# Antibody Fv designs against a bacterial glutamyl-tRNA reductase dimerisation domain-containing protein

The target is the bacterial tetrapyrrole biosynthesis glutamyl-tRNA reductase dimerisation domain-containing protein.

Target sequence (residues written without a prefix): MSKLFFDQLLVLDEVEGEIKKIAKTREEKEELWGLVDEMVHHRVLGCVLDKLPRENHEEFLERFHAAPQDESLLDYLKEKIGDNIDELIRQEIGDLAFELLEDIRAEKK

Starting Fv (heavy chain H: and light chain L:, each numbered sequentially): VH: QVQLVQSGAEVKKPGASVKVSCKASGYLFKYRTINWVRQATGQGLEWMGWMVPKNGFTGYAQKFQGRVTMTRNTSISTAYMELSSLRSEDTAVYYCARRALVRSGDHYYSKLVWGQGTTVTVSS VL: QSVLTQPPSVSAAPGQKVTISCSGSSSNFGSSYVYWYQQLPGTAPKLLIYSNSNRPSGIPDRFSGSKSGTSATLGITGLQTGDEADYYCGTSGGYYGYNFVFGGGTKLTVL

The predicted pose of the binder on its target:
Amino acid sequence: MSKLFFDQLLVLDEVEGEIKKIAKTREEKEELWGLVDEMVHHRVLGCVLDKLPRENHEEFLERFHAAPQDESLLDYLKEKIGDNIDELIRQEIGDLAFELLEDIRAEKK
Amino acid sequence: QVQLVQSGAEVKKPGASVKVSCKASGYLFKYRTINWVRQATGQGLEWMGWMVPKNGFTGYAQKFQGRVTMTRNTSISTAYMELSSLRSEDTAVYYCARRALVRSGDHYYSKLVWGQGTTVTVSS
Amino acid sequence: QSVLTQPPSVSAAPGQKVTISCSGSSSNFGSSYVYWYQQLPGTAPKLLIYSNSNRPSGIPDRFSGSKSGTSATLGITGLQTGDEADYYCGTSGGYYGYNFVFGGGTKLTVL
Repeated sequence: MSKLFFDQLLVLDEVEGEIKKIAKTREEKEELWGLVDEMVHHRVLGCVLDKLPRENHEEFLERFHAAPQDESLLDYLKEKIGDNIDELIRQEIGDLAFELLEDIRAEKK
Repeated sequence: QVQLVQSGAEVKKPGASVKVSCKASGYLFKYRTINWVRQATGQGLEWMGWMVPKNGFTGYAQKFQGRVTMTRNTSISTAYMELSSLRSEDTAVYYCARRALVRSGDHYYSKLVWGQGTTVTVSS
Repeated sequence: QSVLTQPPSVSAAPGQKVTISCSGSSSNFGSSYVYWYQQLPGTAPKLLIYSNSNRPSGIPDRFSGSKSGTSATLGITGLQTGDEADYYCGTSGGYYGYNFVFGGGTKLTVL
């Protein structure tokens, strides 16, 4: 997984557990984590940009592209959106985790 | 089964716009990113961008920035790609694609699931 | 926008071996996983190799892949006339995992 400014909010333990069970090789494990990484990037950035005022999008995206791991980005988002952005991100990650676990279960059958 | 079914072939004049549709079935449409890729005759694959159906968030390849718009209607599980100010160089087959988790035997991996393609011809 | 570099064409006789190279930069290819696709005329691309070297079920073991640094190779042994196709390398999950980059394609002719 890429290191990101919201890593402290990630709760993916169940997804990790399922990937460990179903991946037969290191390469298969890394492939499945690549899918998770794509989902995390797209879903969380979409969630953030939905809530961030339009006038702040360009600055946020420039800072994110320059230093995506910079935890001060979360402070910036709290300032512009409000303190509940942590909870919104956690909820998005929970939804993503549930969806992926359901996909894995469907493929097992 | 995951399926992506695209709209039919289009013939357009230079300067016009085209809007290609991609109807999804077999999965929860709003939760999975749709990619658009095109291929001119005798040329390679060219990624155009992605769109997240849940909120409409997009990332466009720089070459198409300003000319492409990717949208969706989640109530009918359909993604759209609109390309404006068409030129003869935009003549291509346009594909939608999504990354899907798949199982084959005892192995799990991800792959792109492609639509059948939509031929767009731009000619005077 | 970055394009992975492939030779435009390769050829070999039936039964022979061919390799198809794919090279990129550290920014678009260095830490990314490579995929290989086969495209028969008039069809969408078909996955041959995922995650540098793995074959999906149904892909014969005469197709192989490898990647080292910014260079990747598709190997095909025991060439058959049905292997005539365009072959693309590509990557997903590169820079932040949300952009796709494709090679320009290689036309394989079996002579």

All structures and binding outcomes described here are predicted by computation, and none has been measured in a laboratory.

## CDR-H1 and the light-chain loops

The first candidate is H:L28R + L:Y33F + L:G94Y. In the starting design, H:L28 and L:G94 make no lasting contact with the target, while L:Y33 rests against E30 and hydrogen-bonds to it. The combination ranks better and becomes the running best. H:R28 lies along E99 and forms a salt bridge with E102. L:F33 gives up the hydrogen bond but touches E30 and E31, L:Y94 has no steady partner in this model, and nearby L:Y98 gains a hydrogen bond to D37. A positive charge beside an acidic helix is a plausible source of the gain, though the swaps are not tested separately.

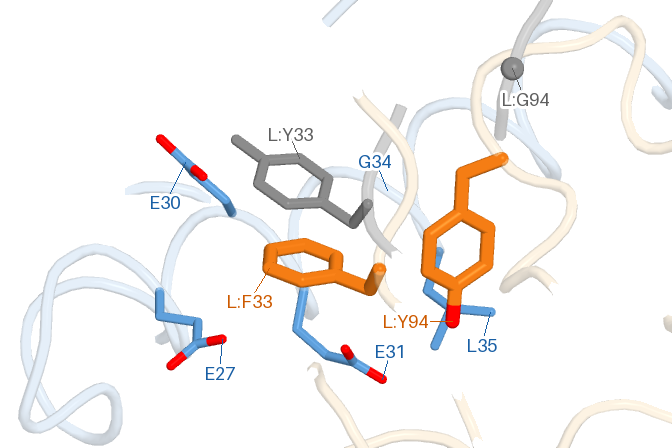
L:Y33F and L:G94Y with target E27, E30, E31, G34 and L35, showing old side chains in gray, new ones in orange and target residues in blue. The close-ups each come from a single predicted structure, whose polar contacts are dashed; a bond that most other predictions lack is treated as absent in the text.

Next, H:Y31T replaces a tyrosine that leans on R43 and E99 and hydrogen-bonds to R43 through its backbone. The swap is predicted to be advantageous and is carried forward. H:T31 keeps only the E99 contact. Elsewhere L:Y50 meets E31, H:L101 leaves L35, and L:Y98 loses its bond to D37. These contacts do not readily explain the gain; a small side chain may simply fit here more easily than a ring.

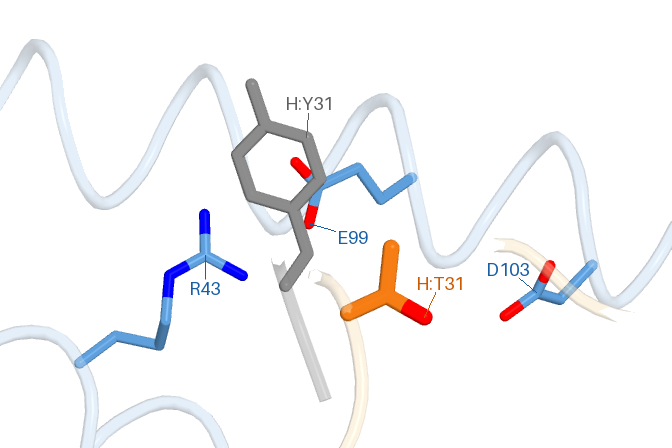
H:Y31T beside target R43, E99 and D103.

L:Y94R changes a tyrosine that, in the model of the running best, now touches K3 and hydrogen-bonds to its backbone. This candidate ranks worse, so the tyrosine stays. The arginine bonds to the backbone of S2, contacts L4 and forms a salt bridge with D37, while L:Y98 regains its own bond to D37. The new contacts look favorable and leave the result unexplained, although the cost of taking charged groups out of water may offset them.

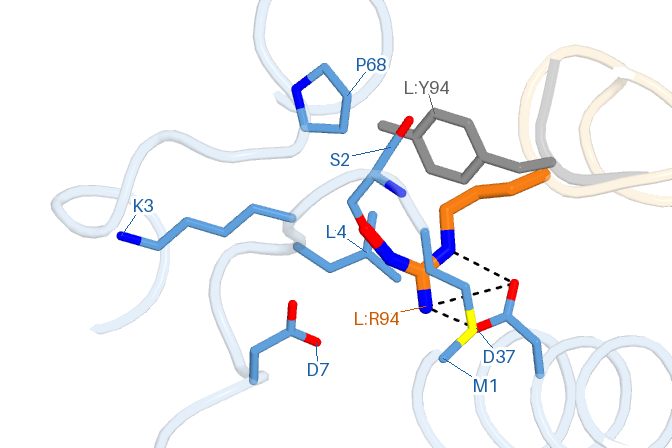
L:Y94R with target S2, K3, L4 and D37 among the surrounding residues.

## CDR-H2 and the CDR3 loops

In H:F57Q + L:Y94D, the outgoing residues are a phenylalanine lying over G46 and L49 and the tyrosine at K3. The pair is predicted to be strongly damaging and is dropped. H:Q57 still reaches G46 and L49, but L:D94 finds no stable contact. The salt bridge from H:R99 to E38 disappears, as does the contact of L:Y50 with E31. Glutamine probably covers the nonpolar patch less well, and aspartate may be repelled by D37. Either could account for the loss.

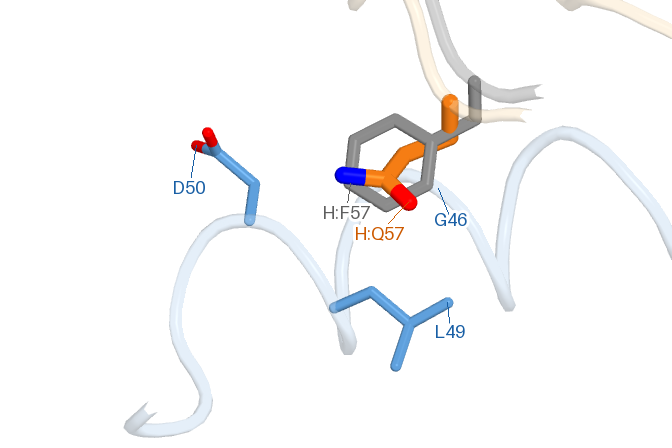
H:F57Q next to target G46, L49 and D50.

H:R28L + H:D106N + H:H107Y alters the arginine paired with E102, an aspartate that grazes I22 and K24, and a histidine that sits against K24 and E28 with a hydrogen bond to the latter. It ranks far worse than the running best and is set aside. The complex cannot be placed reliably, so there are no new contacts to interpret. Removing the partners of E102 and E28 may contribute, but no single swap can be blamed.

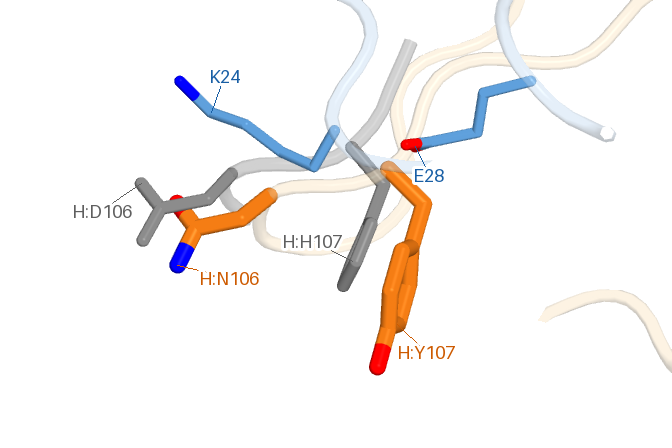
H:H107Y and H:D106N with target K24 and E28.

L:Y98S shortens a tyrosine whose ring lies across D37, E38, H41 and H42. The prediction is that this is damaging, and L:Y98 is retained. Serine only brushes E38 and H42, and L:Y50 slips away from E31. Although it keeps a hydroxyl, serine probably lacks the reach and broad face needed to cover neighboring turns of this helix.

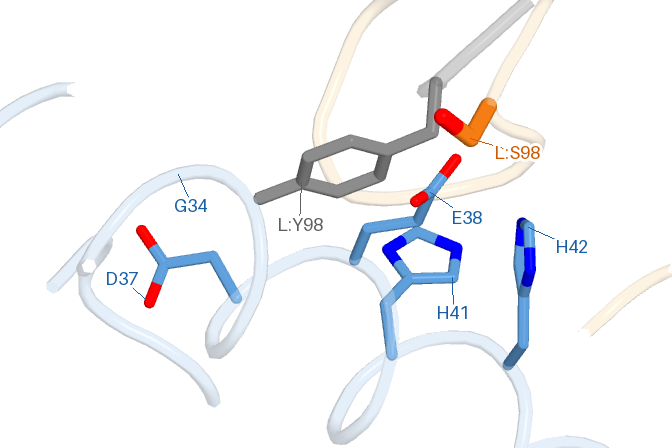
L:Y98S facing target G34, D37, E38, H41 and H42.

H:R99H acts on the CDR-H3 arginine that forms salt bridges with E31 and E38 while resting on L35. The candidate ranks far worse and is not kept. Histidine holds only the L35 contact; a hydrogen bond from H:S110 to E31 and the L:Y50 contact with E31 also go. Being shorter and mostly uncharged at neutral pH, histidine is likely a poor substitute between these glutamates.

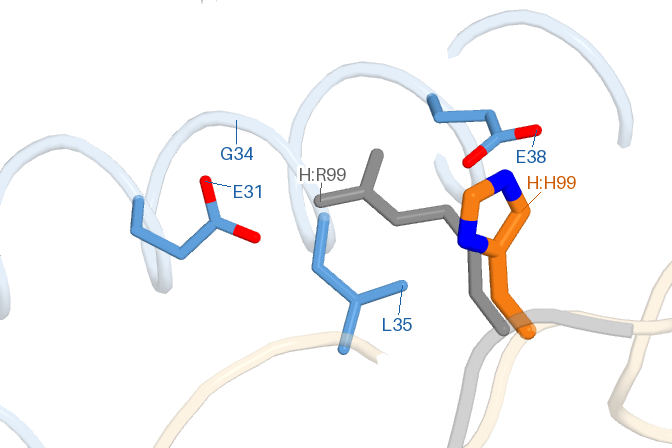
H:R99H among target E31, G34, L35 and E38.

H:F57R + L:F33N exchanges the ring over G46 and L49 and the ring against E30 for polar side chains. Together they are predicted to be severely damaging, and both phenylalanines remain. The Fv binds in a different orientation in this model, with H:R57 paired to E92 but close to the like charge of K51, and L:N33 just skimming E38. The rings may help hold the original arrangement, though their separate roles are unresolved.

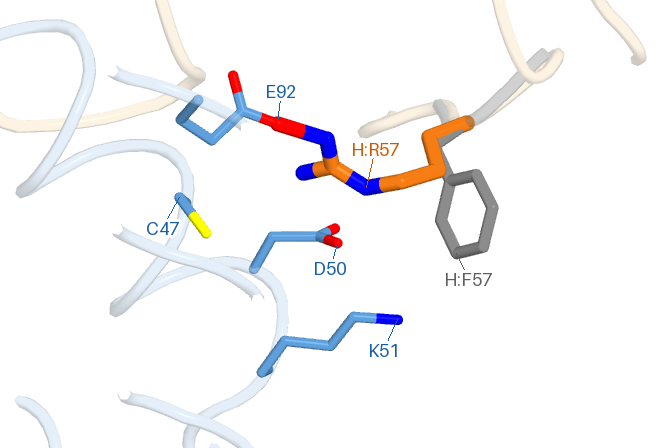
H:F57R with target C47, D50, K51 and E92, the old binder superimposed on the new pose.

## The surface around E31

H:S110T adds a methyl group to a serine that touches L35 and hydrogen-bonds to E31 through both backbone and side chain. It ranks better and becomes the running best. Threonine preserves those interactions and also fits against E31. The likely benefit is a snugger fit that leaves the existing hydrogen bonds intact.

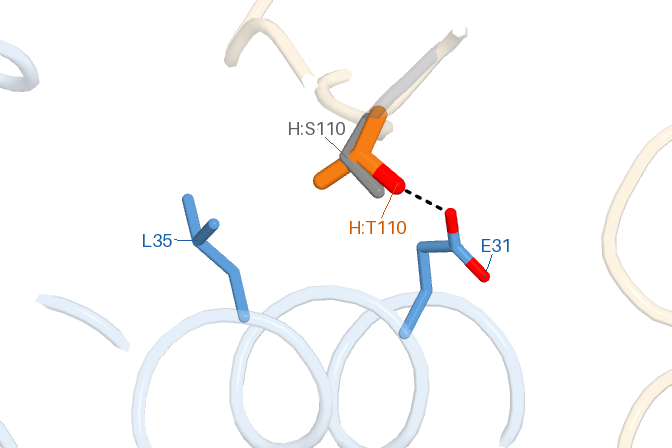
H:S110T alongside target E31 and L35.

On the light chain, L:Y35T replaces a tyrosine that contacts E31 and hydrogen-bonds to it. The swap is predicted to be tolerated, ranking about level with the running best, which keeps its tyrosine. Threonine makes no persistent target contact, and H:R99 loses its salt bridge to E31. These interactions appear dispensable, perhaps because E31 still has other partners, including H:T110.

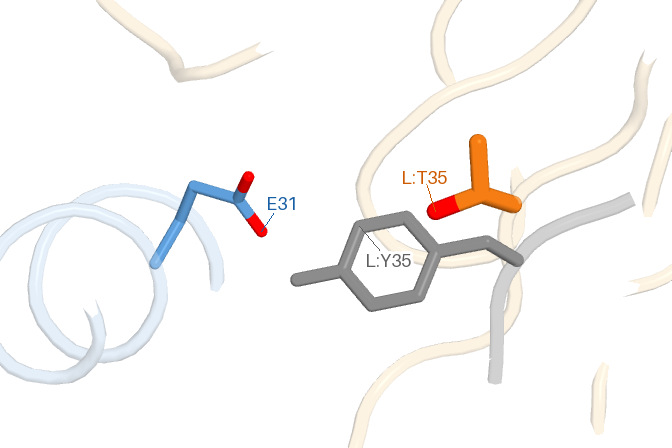
L:Y35T shown with target E31.

## The heavy-chain loops and CDR-L3

H:N55H + H:Y108L + L:Y94G spans three loops. Beforehand, H:N55 sits on G46, H:Y108 contacts I22, L32 and E107, and L:Y94 touches S2 and bonds to the backbone of K3. The result ranks worse, and none of the swaps is adopted. H:H55 adds contact with C47 and a hydrogen bond to E92, but H:L108 no longer reaches L32 and L:G94 lets go of the target. Several other contacts shift as well. The loss of aromatic surface may outweigh what histidine adds, though the effects cannot be separated.

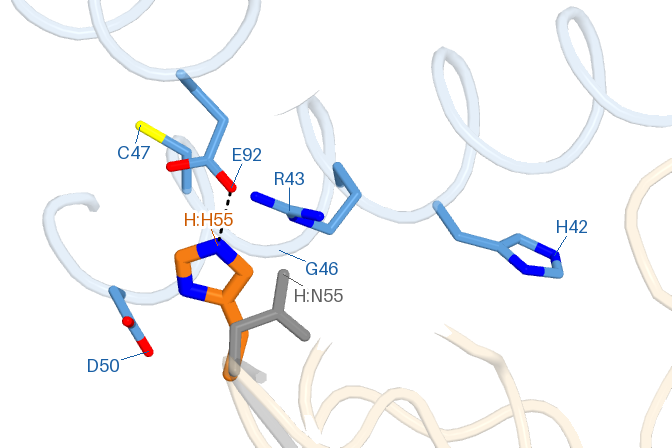
H:N55H near target H42, R43, G46, C47, D50 and E92.

H:R99Y puts an aromatic ring in place of the arginine that bridges E31 and E38 over L35. A large damaging effect is predicted, so arginine stays. Tyrosine touches E38 without balancing its charge, and H:K54 trades its salt bridges with E92 and D95 for one with E99. As with histidine, the likely problem is the absence of a long, positively charged side chain at an acidic site.

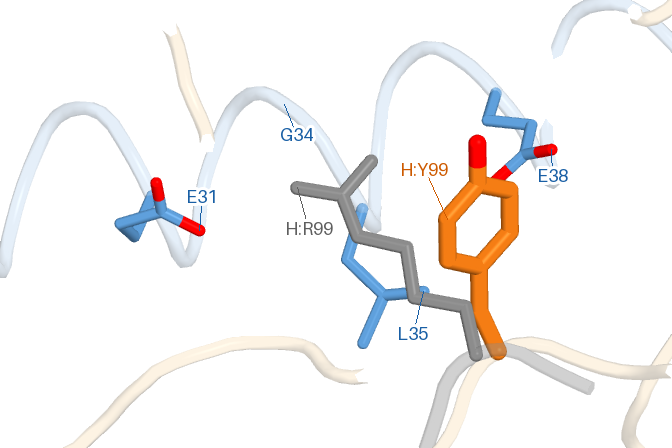
H:R99Y with target E31, G34, L35 and E38.

H:R32K + H:L101H + H:D106Q changes an arginine that touches L35 and pairs with D103, a leucine set among L32, I104 and E107, and the aspartate at the fringe of I22 and K24. This candidate ranks far worse and is discarded. No dependable binding geometry emerges, so contacts cannot explain the result. A polar histidine beside L32 and I104 is one chemical suspect, but the other swaps may matter too.

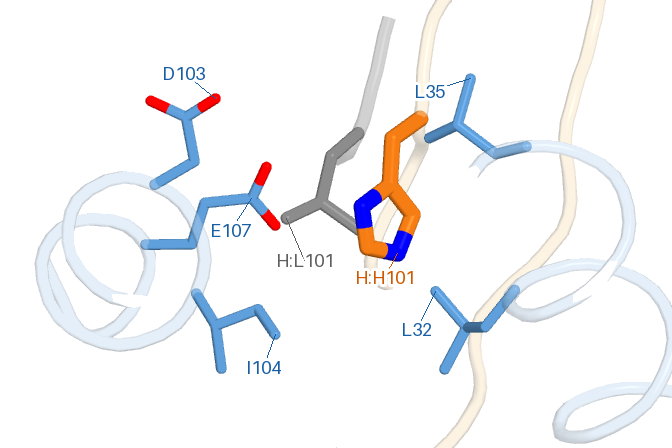
H:L101H amid target L32, L35, D103, I104 and E107.

H:R32Y + L:G97F replaces the same arginine at L35 and D103, along with a glycine that scarcely reaches H41. The pair is predicted to be advantageous and enters the running best. H:Y32 lies against L35, M39, L100 and D103, with a hydrogen bond to D103 replacing the salt bridge. L:F97 settles against L45, F64 and H65, and its backbone bonds to H42. Among other changes, H:T31 gains a hydrogen bond to E99, while the salt bridges from H:K54 to D95 and H:R99 to E31 are lost. Both rings cover hydrophobic surface, which probably explains the gain, but neither is tested alone.

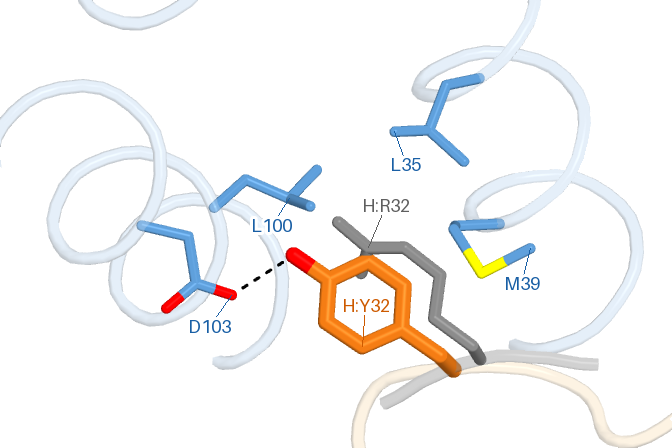
H:R32Y beside target L35, M39, L100 and D103.

H:T31Y restores the starting residue where threonine now contacts and hydrogen-bonds to E99. Against the running best it ranks far worse, and threonine is kept. The tyrosine touches R43 and E99 without that hydrogen bond. H:K54 recovers its bridge to D95 but leaves R43, while H:Y32 loses L100 and H:F57 loses L45. Threonine is thus preferred in both directions of the swap, which suggests that the larger ring hinders the seating of its neighbors.

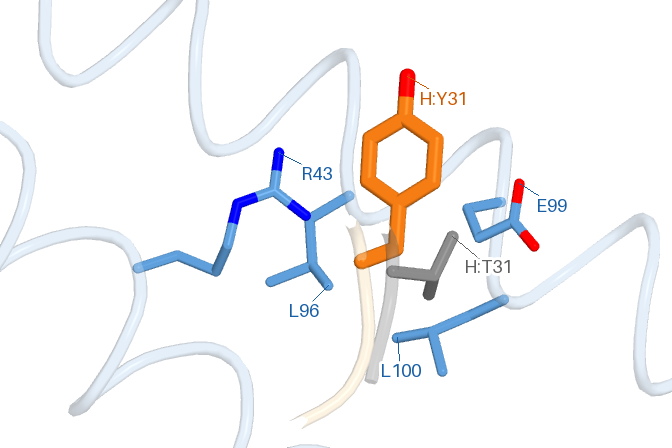
H:T31Y with target R43, L96, E99 and L100.

H:T110S + L:Y98S trims the threonine that bonds to E31 and touches E31 and L35, plus the tyrosine that bonds to D37 and covers D37, E38 and H41. The combination is predicted to be damaging and is left behind. H:S110 keeps the hydrogen bonds but loses the close fit against E31. L:S98 has no steady contact, and the backbone bond from L:F97 to H42 disappears. Serine ranks lower at each position in the earlier single swaps, so both probably contribute.

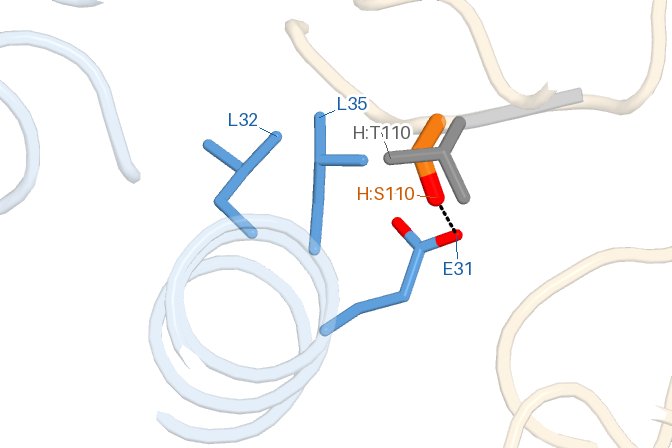
H:T110S next to target E31, L32 and L35.

H:R99A + L:F97Y alters the arginine that rests on L35 and pairs with E38, and the phenylalanine against L45, F64 and H65. It ranks far worse, leaving the running best unchanged. Alanine makes only slight contact with L35. L:Y97 keeps its backbone bond to H42 and gains a hydrogen bond to H65, but comes away from L45 and F64; H:Y32 also loses L100. Given the other swaps at H:R99, the missing charge is a likely cause, and the effect of the added hydroxyl remains uncertain.

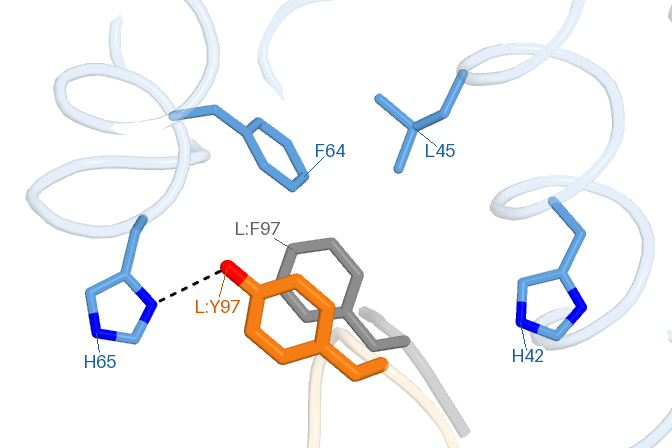
L:F97Y facing target H42, L45, F64 and H65.

## The whole interface

The best design overall is the one produced by H:R32Y + L:G97F. Relative to the start it carries H:L28R + H:Y31T + H:R32Y + H:S110T + L:Y33F + L:G94Y + L:G97F. It ranks far better than the starting Fv, and its interface is predicted with confidence.

Final sequence: VH: QVQLVQSGAEVKKPGASVKVSCKASGYRFKTYTINWVRQATGQGLEWMGWMVPKNGFTGYAQKFQGRVTMTRNTSISTAYMELSSLRSEDTAVYYCARRALVRSGDHYYTKLVWGQGTTVTVSS VL: QSVLTQPPSVSAAPGQKVTISCSGSSSNFGSSFVYWYQQLPGTAPKLLIYSNSNRPSGIPDRFSGSKSGTSATLGITGLQTGDEADYYCGTSGYYYFYNFVFGGGTKLTVL

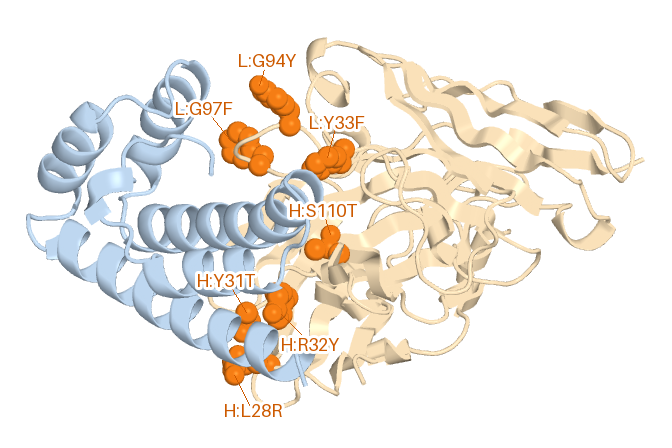
The final complex, with the target in pale blue, the binder in pale orange and side chains that differ from the start as orange spheres.

The predictions favor a binder that meets this target's acidic helices with well-placed positive charge. The clearest case is H:R99, whose salt bridge to E38 appears to matter more than its bridge to E31. H:R28 beside E102 and D103 fits the pattern, though it is only tested with other swaps. Small polar side chains suit the sites at E99 and E31: H:T31 is preferred to tyrosine, and H:T110 to serine.

The models also favor aromatic cover. Single swaps support L:Y98 over D37, E38 and H41, and L:Y94 near the target's N-terminus. Combined swaps give less direct support to H:Y32 at L35, M39 and L100, L:F97 at L45 and F64, H:F57 at G46 and L49, and H:L101 and H:Y108 around L32. L:Y35, by contrast, can become threonine with little predicted change.

The predictions argue against replacing H:R99, restoring a bulky ring at H:T31 or shrinking L:Y98, and more tentatively against polar replacements for H:F57 and H:L101. An added salt bridge or hydrogen bond is not enough to justify a swap, since several candidates gain one while giving up an aromatic ring and still rank worse.